The target is orotidine 5'-phosphate decarboxylase from Gammaproteobacteria.

Target sequence: MKTKKVHSILHNVIDPSSCRLKIGKEMFTRFGPQFVTQLQQQGFDIFLDLKFHDIPNTVARAVAAAADLGVWMVNVHASGGSRMMRAAKESLSSFGKEAPLLTAVTVLTSMDQSDLH

Starting minibinder: MELLFEDDDDDGVVLKLELPLPDGDSLVFVVYRDEDGKIRIRVYRVDADGVPVLIYEEDDSFAVLPR

Here is the predicted structure of the unmutated complex.
Amino acid sequence: MKTKKVHSILHNVIDPSSCRLKIGKEMFTRFGPQFVTQLQQQGFDIFLDLKFHDIPNTVARAVAAAADLGVWMVNVHASGGSRMMRAAKESLSSFGKEAPLLTAVTVLTSMDQSDLH
Amino acid sequence: MELLFEDDDDDGVVLKLELPLPDGDSLVFVVYRDEDGKIRIRVYRVDADGVPVLIYEEDDSFAVLPR
Repeated sequence: MKTKKVHSILHNVIDPSSCRLKIGKEMFTRFGPQFVTQLQQQGFDIFLDLKFHDIPNTVARAVAAAADLGVWMVNVHASGGSRMMRAAKESLSSFGKEAPLLTAVTVLTSMDQSDLH
Repeated sequence: MELLFEDDDDDGVVLKLELPLPDGDSLVFVVYRDEDGKIRIRVYRVDADGVPVLIYEEDDSFAVLPR
């Protein structure tokens, strides 16, 4: 049974307690932090997948802004180097257990062989 | 059974969210499961008369991550 006229709930319900949502660059650019906040109000944890890559101070401020937004996880590009990554990590030190998880994405996971040579 | 969004003919829809805009339009986000079981999203801009225009569909900028 696919659907019903009375708008019933089917077996494909997304339960906020069973999953998290990933929001990337295009979605965030188009729909902004208000979209993220609305999803969090529905109970979803958010992975803000923006892969920050800039000079260290800029990334630190962006990561702190993501933390202020209350997201579950945020990431940076590892190719930005140790100063950038350290600055990002240090920007979260004041958030305690409310800090998002911080991860780094390697360039090799997103490139093909032609881009490397 | 859990309550979901309205789905008279919304085969595969698992989440529907409306975000009002200041100009009286709204954004409607429709998350659905495609025929391969992959979760996808469409976003419509809907004017005050209810006319929807698709403005975003199908890339890696949205995903559902199992816990």

Every structure and effect on binding described here comes from computation, not experiment.

Problem: The template, or best design so far, is the starting binder, which has no reliable pose and so no assignable contacts. Is it true that E2Y is harmless to predicted binding when combined as E2->Y + D8->Q + G12->H?

Solution: Yes, predicted binding is essentially unaffected. These loop substitutions leave the pose uncertain, and the template stays.

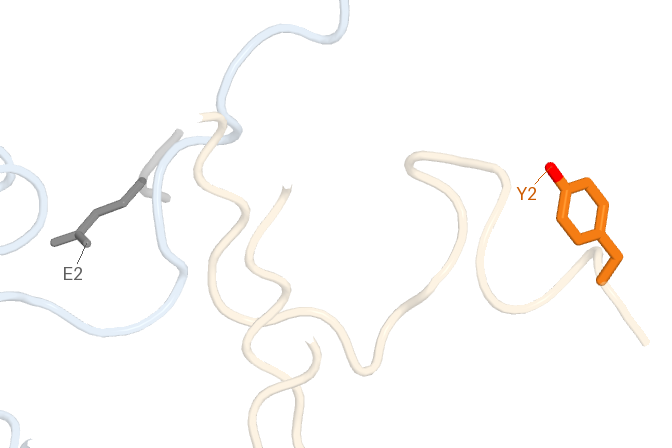
Binder E2->Y, with the old side chain gray and the new one orange; target residues, blue in the close-ups, are too distant to appear. These views use one predicted model apiece and draw its polar contacts as dashes; the description keeps to bonds found in a majority of the models.

Problem: Binder loop residues L3, D11 and R67 likewise have no known partners. Is the L3->I + D11->N + R67->K variant predicted to bind worse than the template?

Solution: No, it is about equivalent. These conservative substitutions produce no dependable pose and are not kept.

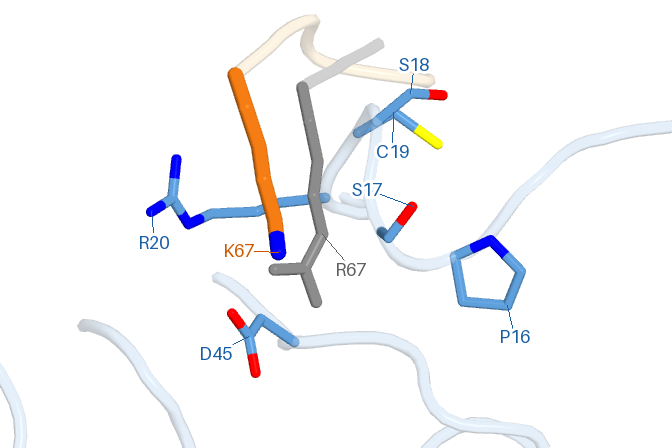
Binder R67->K with target P16 to R20 and D45.

Problem: Binder D7 is another loop residue without assignable contacts. Could you check whether D7->E gives the target a stronger predicted partner?

Solution: No, an equivalent one. The longer acid leaves the pose unresolved, and the template stands.

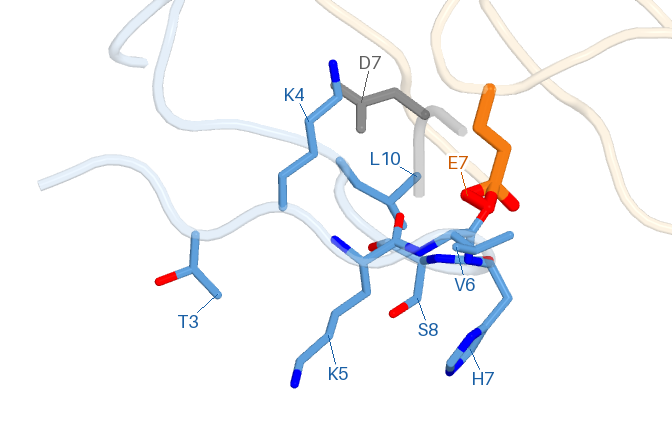
Binder D7->E with target T3 to S8 and L10.

Problem: Binder V14, in the first strand, and D59, in a loop, have no established contacts. Is there any predicted binding penalty from V14->L + D59->S?

Solution: None; it is a bonus, and this becomes the template. A credible pose emerges, with binder L14 making a backbone hydrogen bond to target V13 and resting against target I14. Binder S59 has no consistent contact. Added nonpolar surface or the removal of a charge could help, but this step cannot separate them.

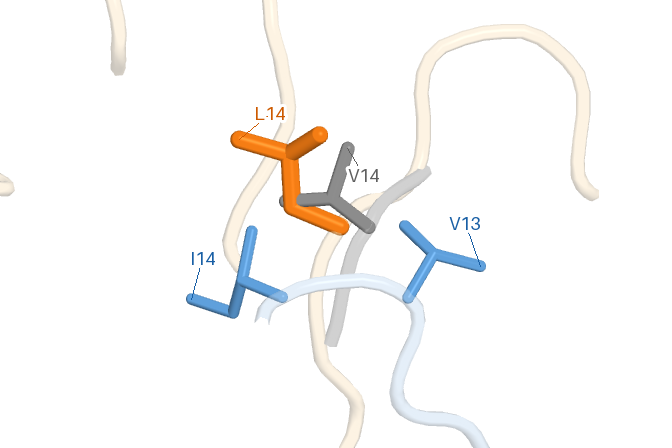
Binder V14->L with target V13 and I14.

Problem: Binder V13 contacts target H11 and hydrogen-bonds to it through the backbone. Binder strand residue F29 lies against target F31 and F35, and I41 against target M27. Does V13->N + F29->V + I41->F favor or disfavor predicted binding?

Solution: It strongly disfavors it, and the template stays. The model can no longer place the binder reliably. Shrinking one residue and enlarging another may spoil the fit to this hydrophobic patch.

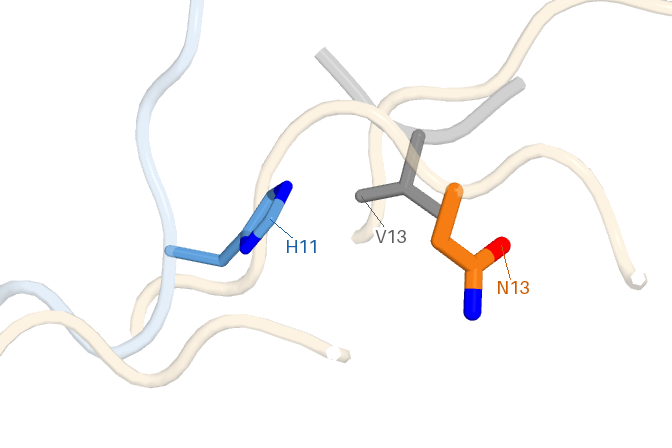
Binder V13->N with target H11.

Problem: Binder F29 meets target F31 and F35. In the last strand, V64 touches target C19 and L21, while L65 pairs backbones with target R20 and contacts R20, K22 and F47. Would F29->W + V64->Y + L65->Q leave predicted binding unaffected?

Solution: No, it drops sharply, and the variant is set aside with no trustworthy pose. The larger rings may crowd the interface, and glutamine probably suits target F47 less than leucine does.

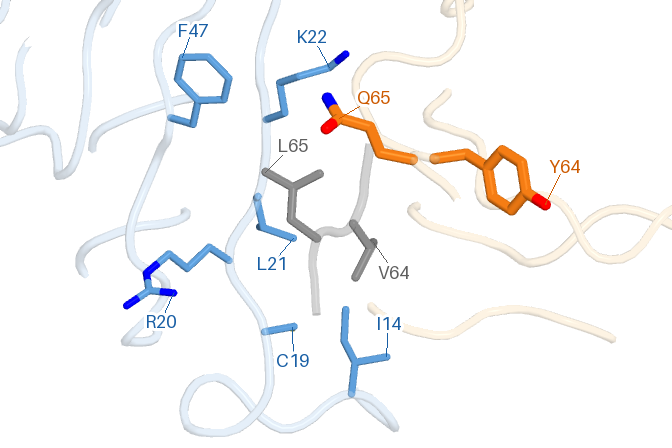
Binder V64->Y + L65->Q with target I14, C19 to K22 and F47.

Problem: Binder Y56, in the fourth strand, hydrogen-bonds to target E26 and lies against E26, M27, R30 and F31. Is the Y56->L variant a worse predicted binder than the template?

Solution: No, it is far better and becomes the template. Leucine touches only target R30 and F31, but binder S59 now hydrogen-bonds to target E26 and contacts M27. Binder S61 gains a hydrogen bond to the backbone of target K25 and loses one to that of M27, while binder V13 loses its bond to target H11. The smaller side chain probably lets the neighboring loop settle against the target's helix.

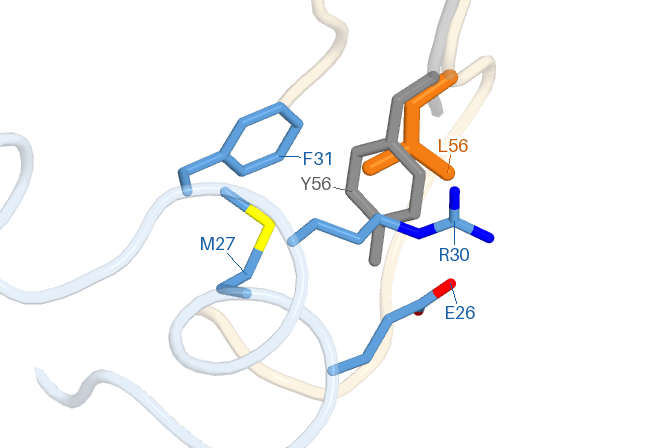
Binder Y56->L with target E26, M27, R30 and F31.

Problem: Binder D8 has no lasting contact, while L19, in the first strand, rests on target Q34 and Q38. Does D8->Q + L19->Y give the target a stronger predicted partner?

Solution: No, a much weaker one, with no reliable pose, so the template stays. D8->Q was part of a neutral step, though in an unposed binder, so suspicion falls tentatively on tyrosine being too bulky beside this target helix.

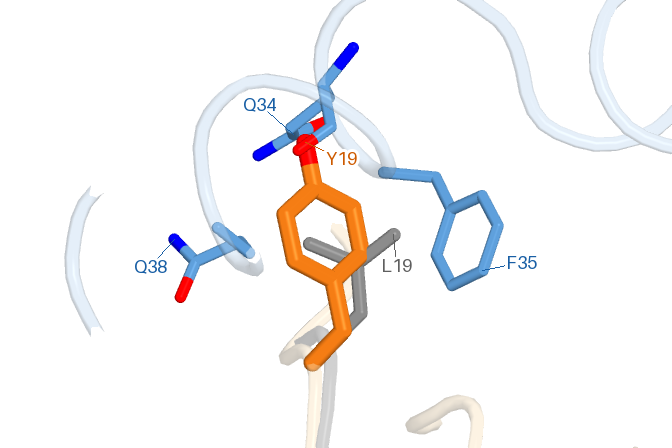
Binder L19->Y with target Q34, F35 and Q38.

Problem: Binder F5 has no regular partner, L14 pairs backbones with target V13 and touches target V13 and I14, and K16 lies against target L10. Any predicted penalty from F5->V + L14->V + K16->E?

Solution: Yes, a penalty, and the template is retained. Binder V5 remains uninvolved and V14 keeps leucine's contacts, but E16 only grazes target H7 to H11. Losing lysine's long hydrocarbon stem against target L10 is a plausible cause, though it is not tested alone.

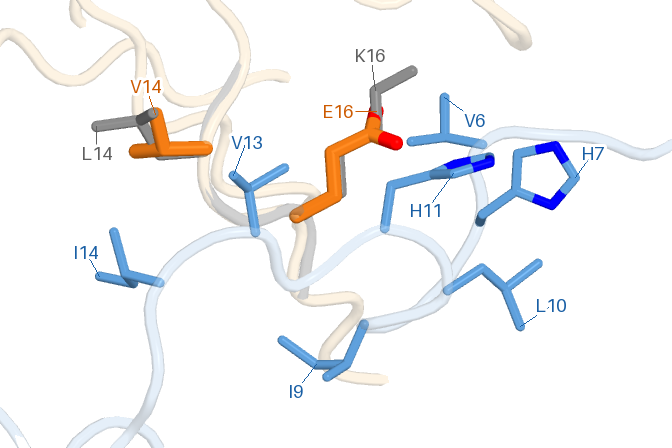
Binder L14->V + K16->E with target V6, H7, I9 to H11, V13 and I14.

Problem: Binder I41 touches target M27, and V64 touches target C19 and L21. Does I41->W + V64->M help or hinder predicted binding?

Solution: It greatly hinders it and is discarded. Binder W41 finds no stable contact, and M64 trades target C19 for I14. Binder L56 and S61 gain contacts with target M27, but L19 loses target Q34, L56 loses target R30, and S59 loses its bond to target E26. The larger side chains seem to disturb the fit well beyond their own positions.

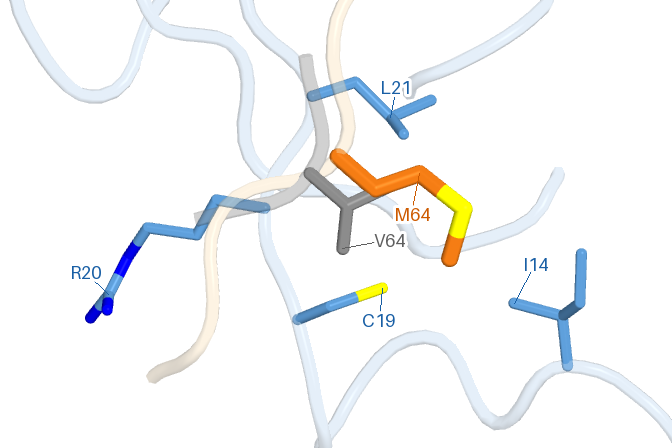
Binder V64->M with target I14 and C19 to L21.

Problem: Binder E58, in a loop, only brushes target E26, while A63, in the last strand, touches target K22 and pairs with its backbone. Is it true that E58->Y + A63->Y would leave predicted binding unaffected?

Solution: No, it falls steeply, and the template stays. The pose becomes uncertain, perhaps because a ring at binder position 63 obstructs strand pairing, although Y58 could also be responsible.

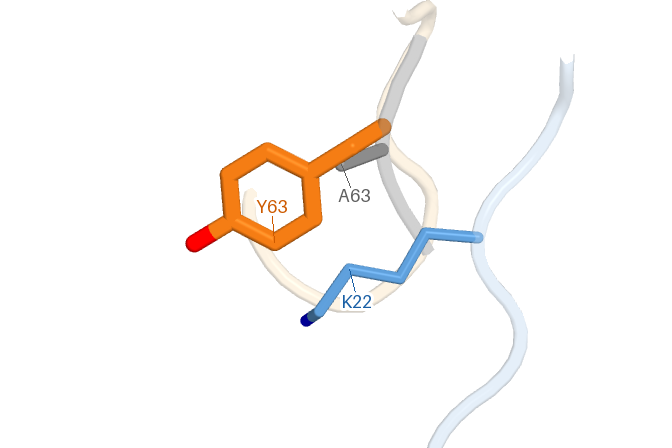
Binder A63->Y with target K22.

Problem: Binder loop residue S61 touches target G24, E26 and M27 and hydrogen-bonds to the backbone of G24, K25 and E26. Is the S61->E variant predicted to bind worse than the template?

Solution: Yes, far worse, so serine stays. Glutamate keeps those bonds and touches target K25 instead of M27. Binder V13 and P20 gain contacts with target H11 and V6, respectively, but S59 loses its bond to target E26 and F62 leaves target F35. A longer, negative side chain probably fits poorly beside the acidic E26.

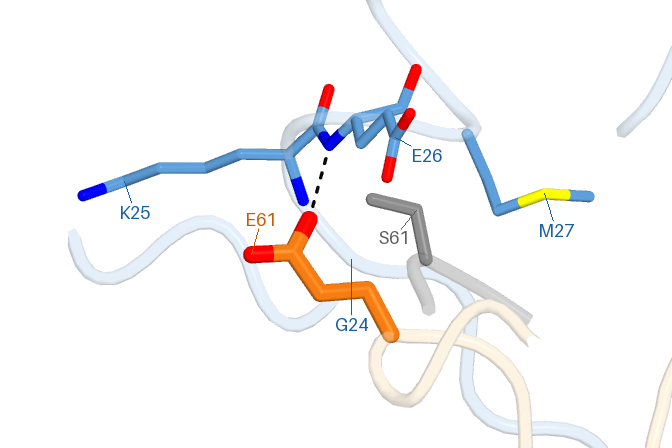
Binder S61->E with target G24 to M27.

Problem: Binder V13 skims the target's own V13, binder K16 rests on target L10, and binder V43, in the third strand, meets target F31. Could you check whether V13->F + K16->S + V43->W makes a stronger predicted partner?

Solution: No, a far weaker one, which is not kept. No dependable pose remains. Tryptophan may overfill the space by target F31 and serine may be too short for target L10, but neither is isolated.

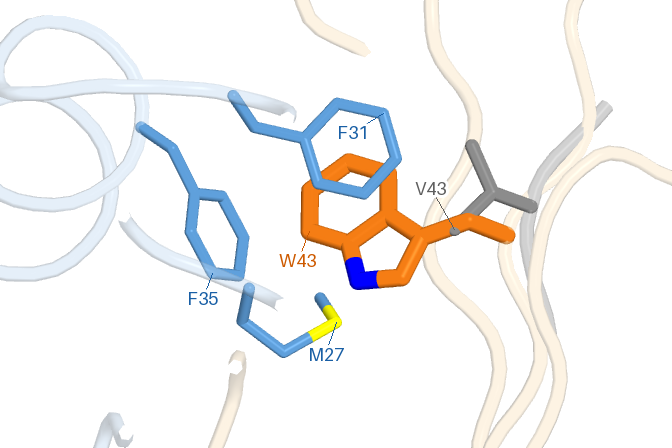
Binder V43->W with target M27, F31 and F35.

Problem: Binder L27, in the second strand, contacts target F31. The binder's terminal R67 lies along target S17 to R20, hydrogen-bonds to the backbone of P16 to C19, and forms a salt bridge with D45, despite the like charge of nearby R20. Is any binding penalty expected from L27->F + R67->E?

Solution: Yes, a large one, and the template stands. Binder F27 still touches target F31. E67 forms a salt bridge with target R20 but keeps only S18 of arginine's other partners. The pose shifts, pulling binder L56 off target R30 and F31 and binder S59 off target M27. One new charge pair apparently cannot replace arginine's network, though the added ring may also contribute.

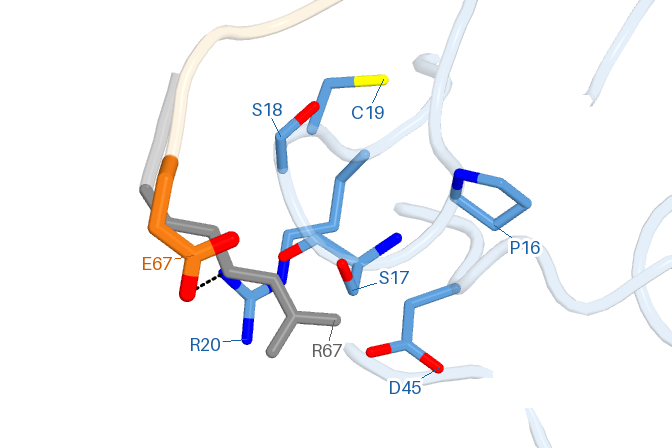
Binder R67->E with target P16 to R20 and D45.

Problem: Binder loop residues E2 and L4 and first-strand E18 make no persistent contacts. Does E2->D + L4->E + E18->R favor or disfavor predicted binding?

Solution: It favors it, giving a new template. Binder D2 and E4 remain uninvolved, while R18 pairs backbones with target S8 and lies against L10. Binder V13 regains its bond to target H11, L15 gains target I14, and L17 gains target S8. Arginine's long stem may cover L10 and extend the strand pairing, though the loop substitutions could share the credit.

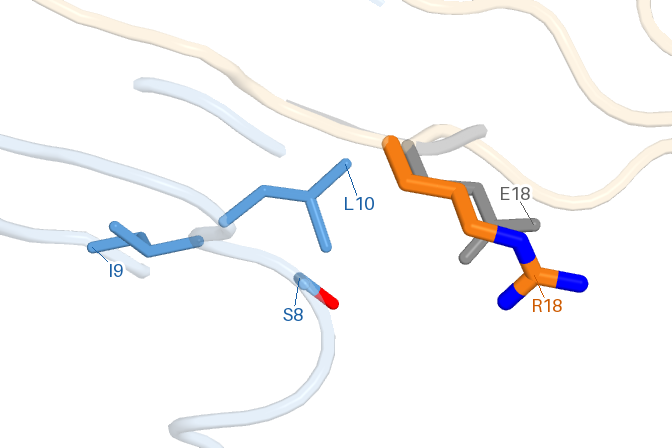
Binder E18->R with target S8 to L10.

Problem: Binder L56 touches target R30 and F31, while S61 contacts target G24 and E26 and hydrogen-bonds to the backbone of G24, E26 and M27. Would L56->Y + S61->E leave predicted binding unaffected?

Solution: No, it drops sharply, and the template stays. Binder Y56 adds contacts with target E26 and M27, E61 bonds to the backbone of target K25 instead of M27, and D60 gains a backbone bond to target K22. However, binder S59 loses both target E26 and M27. This fits the earlier single substitutions, which suggest that tyrosine and glutamate each unsettle this loop.

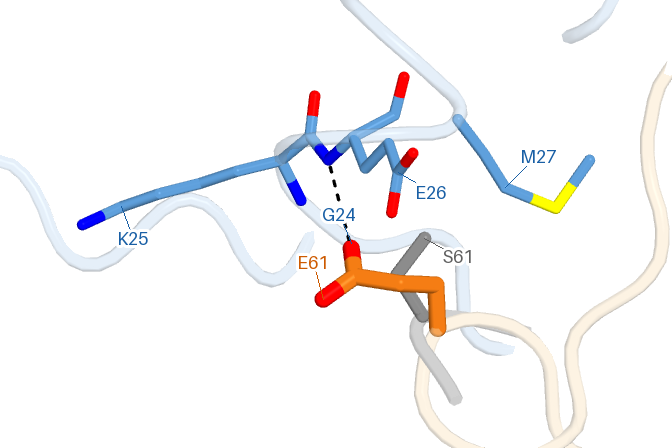
Binder S61->E with target G24 to M27.

The best design carries E2->D + L4->E + V14->L + E18->R + Y56->L + D59->S. It has a confidently modelled interface and is predicted to bind far better than the start.

Final sequence: MDLEFEDDDDDGVLLKLRLPLPDGDSLVFVVYRDEDGKIRIRVYRVDADGVPVLILEESDSFAVLPR

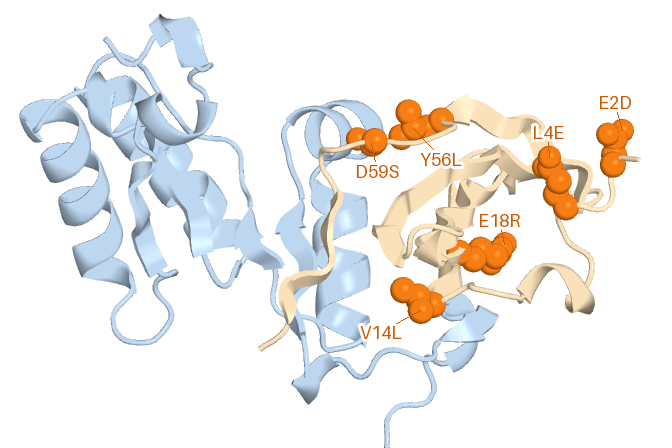
The final complex, with the target pale blue, the binder pale orange and the substituted side chains as orange spheres.

The predictions favor a binder that pairs backbones with the target in two places: binder residues 13 to 18 along target S8 to V13, and binder residues 61 to 67 along target S18 to G24. In the first stretch they favor L14 against target I14 and long-stemmed K16 and R18 against target L10. In the second they favor compact A63 and V64, nonpolar L65 against target F47, and R67 reaching target D45. Binder L27, F29, I41, V43, I55 and F62 supply hydrophobic cover for target M27, F31 and F35, with binder L19 beside target Q34 and Q38.

The clearest preferences, each tested alone, are leucine over tyrosine at binder position 56 and serine over glutamate at 61, both accompanying a hydrogen bond from binder S59 to target E26. The predictions argue against an acid at 61 and, less certainly because the substitutions come in groups, against acids at 16 and 67 or bulkier rings in the contacting strands.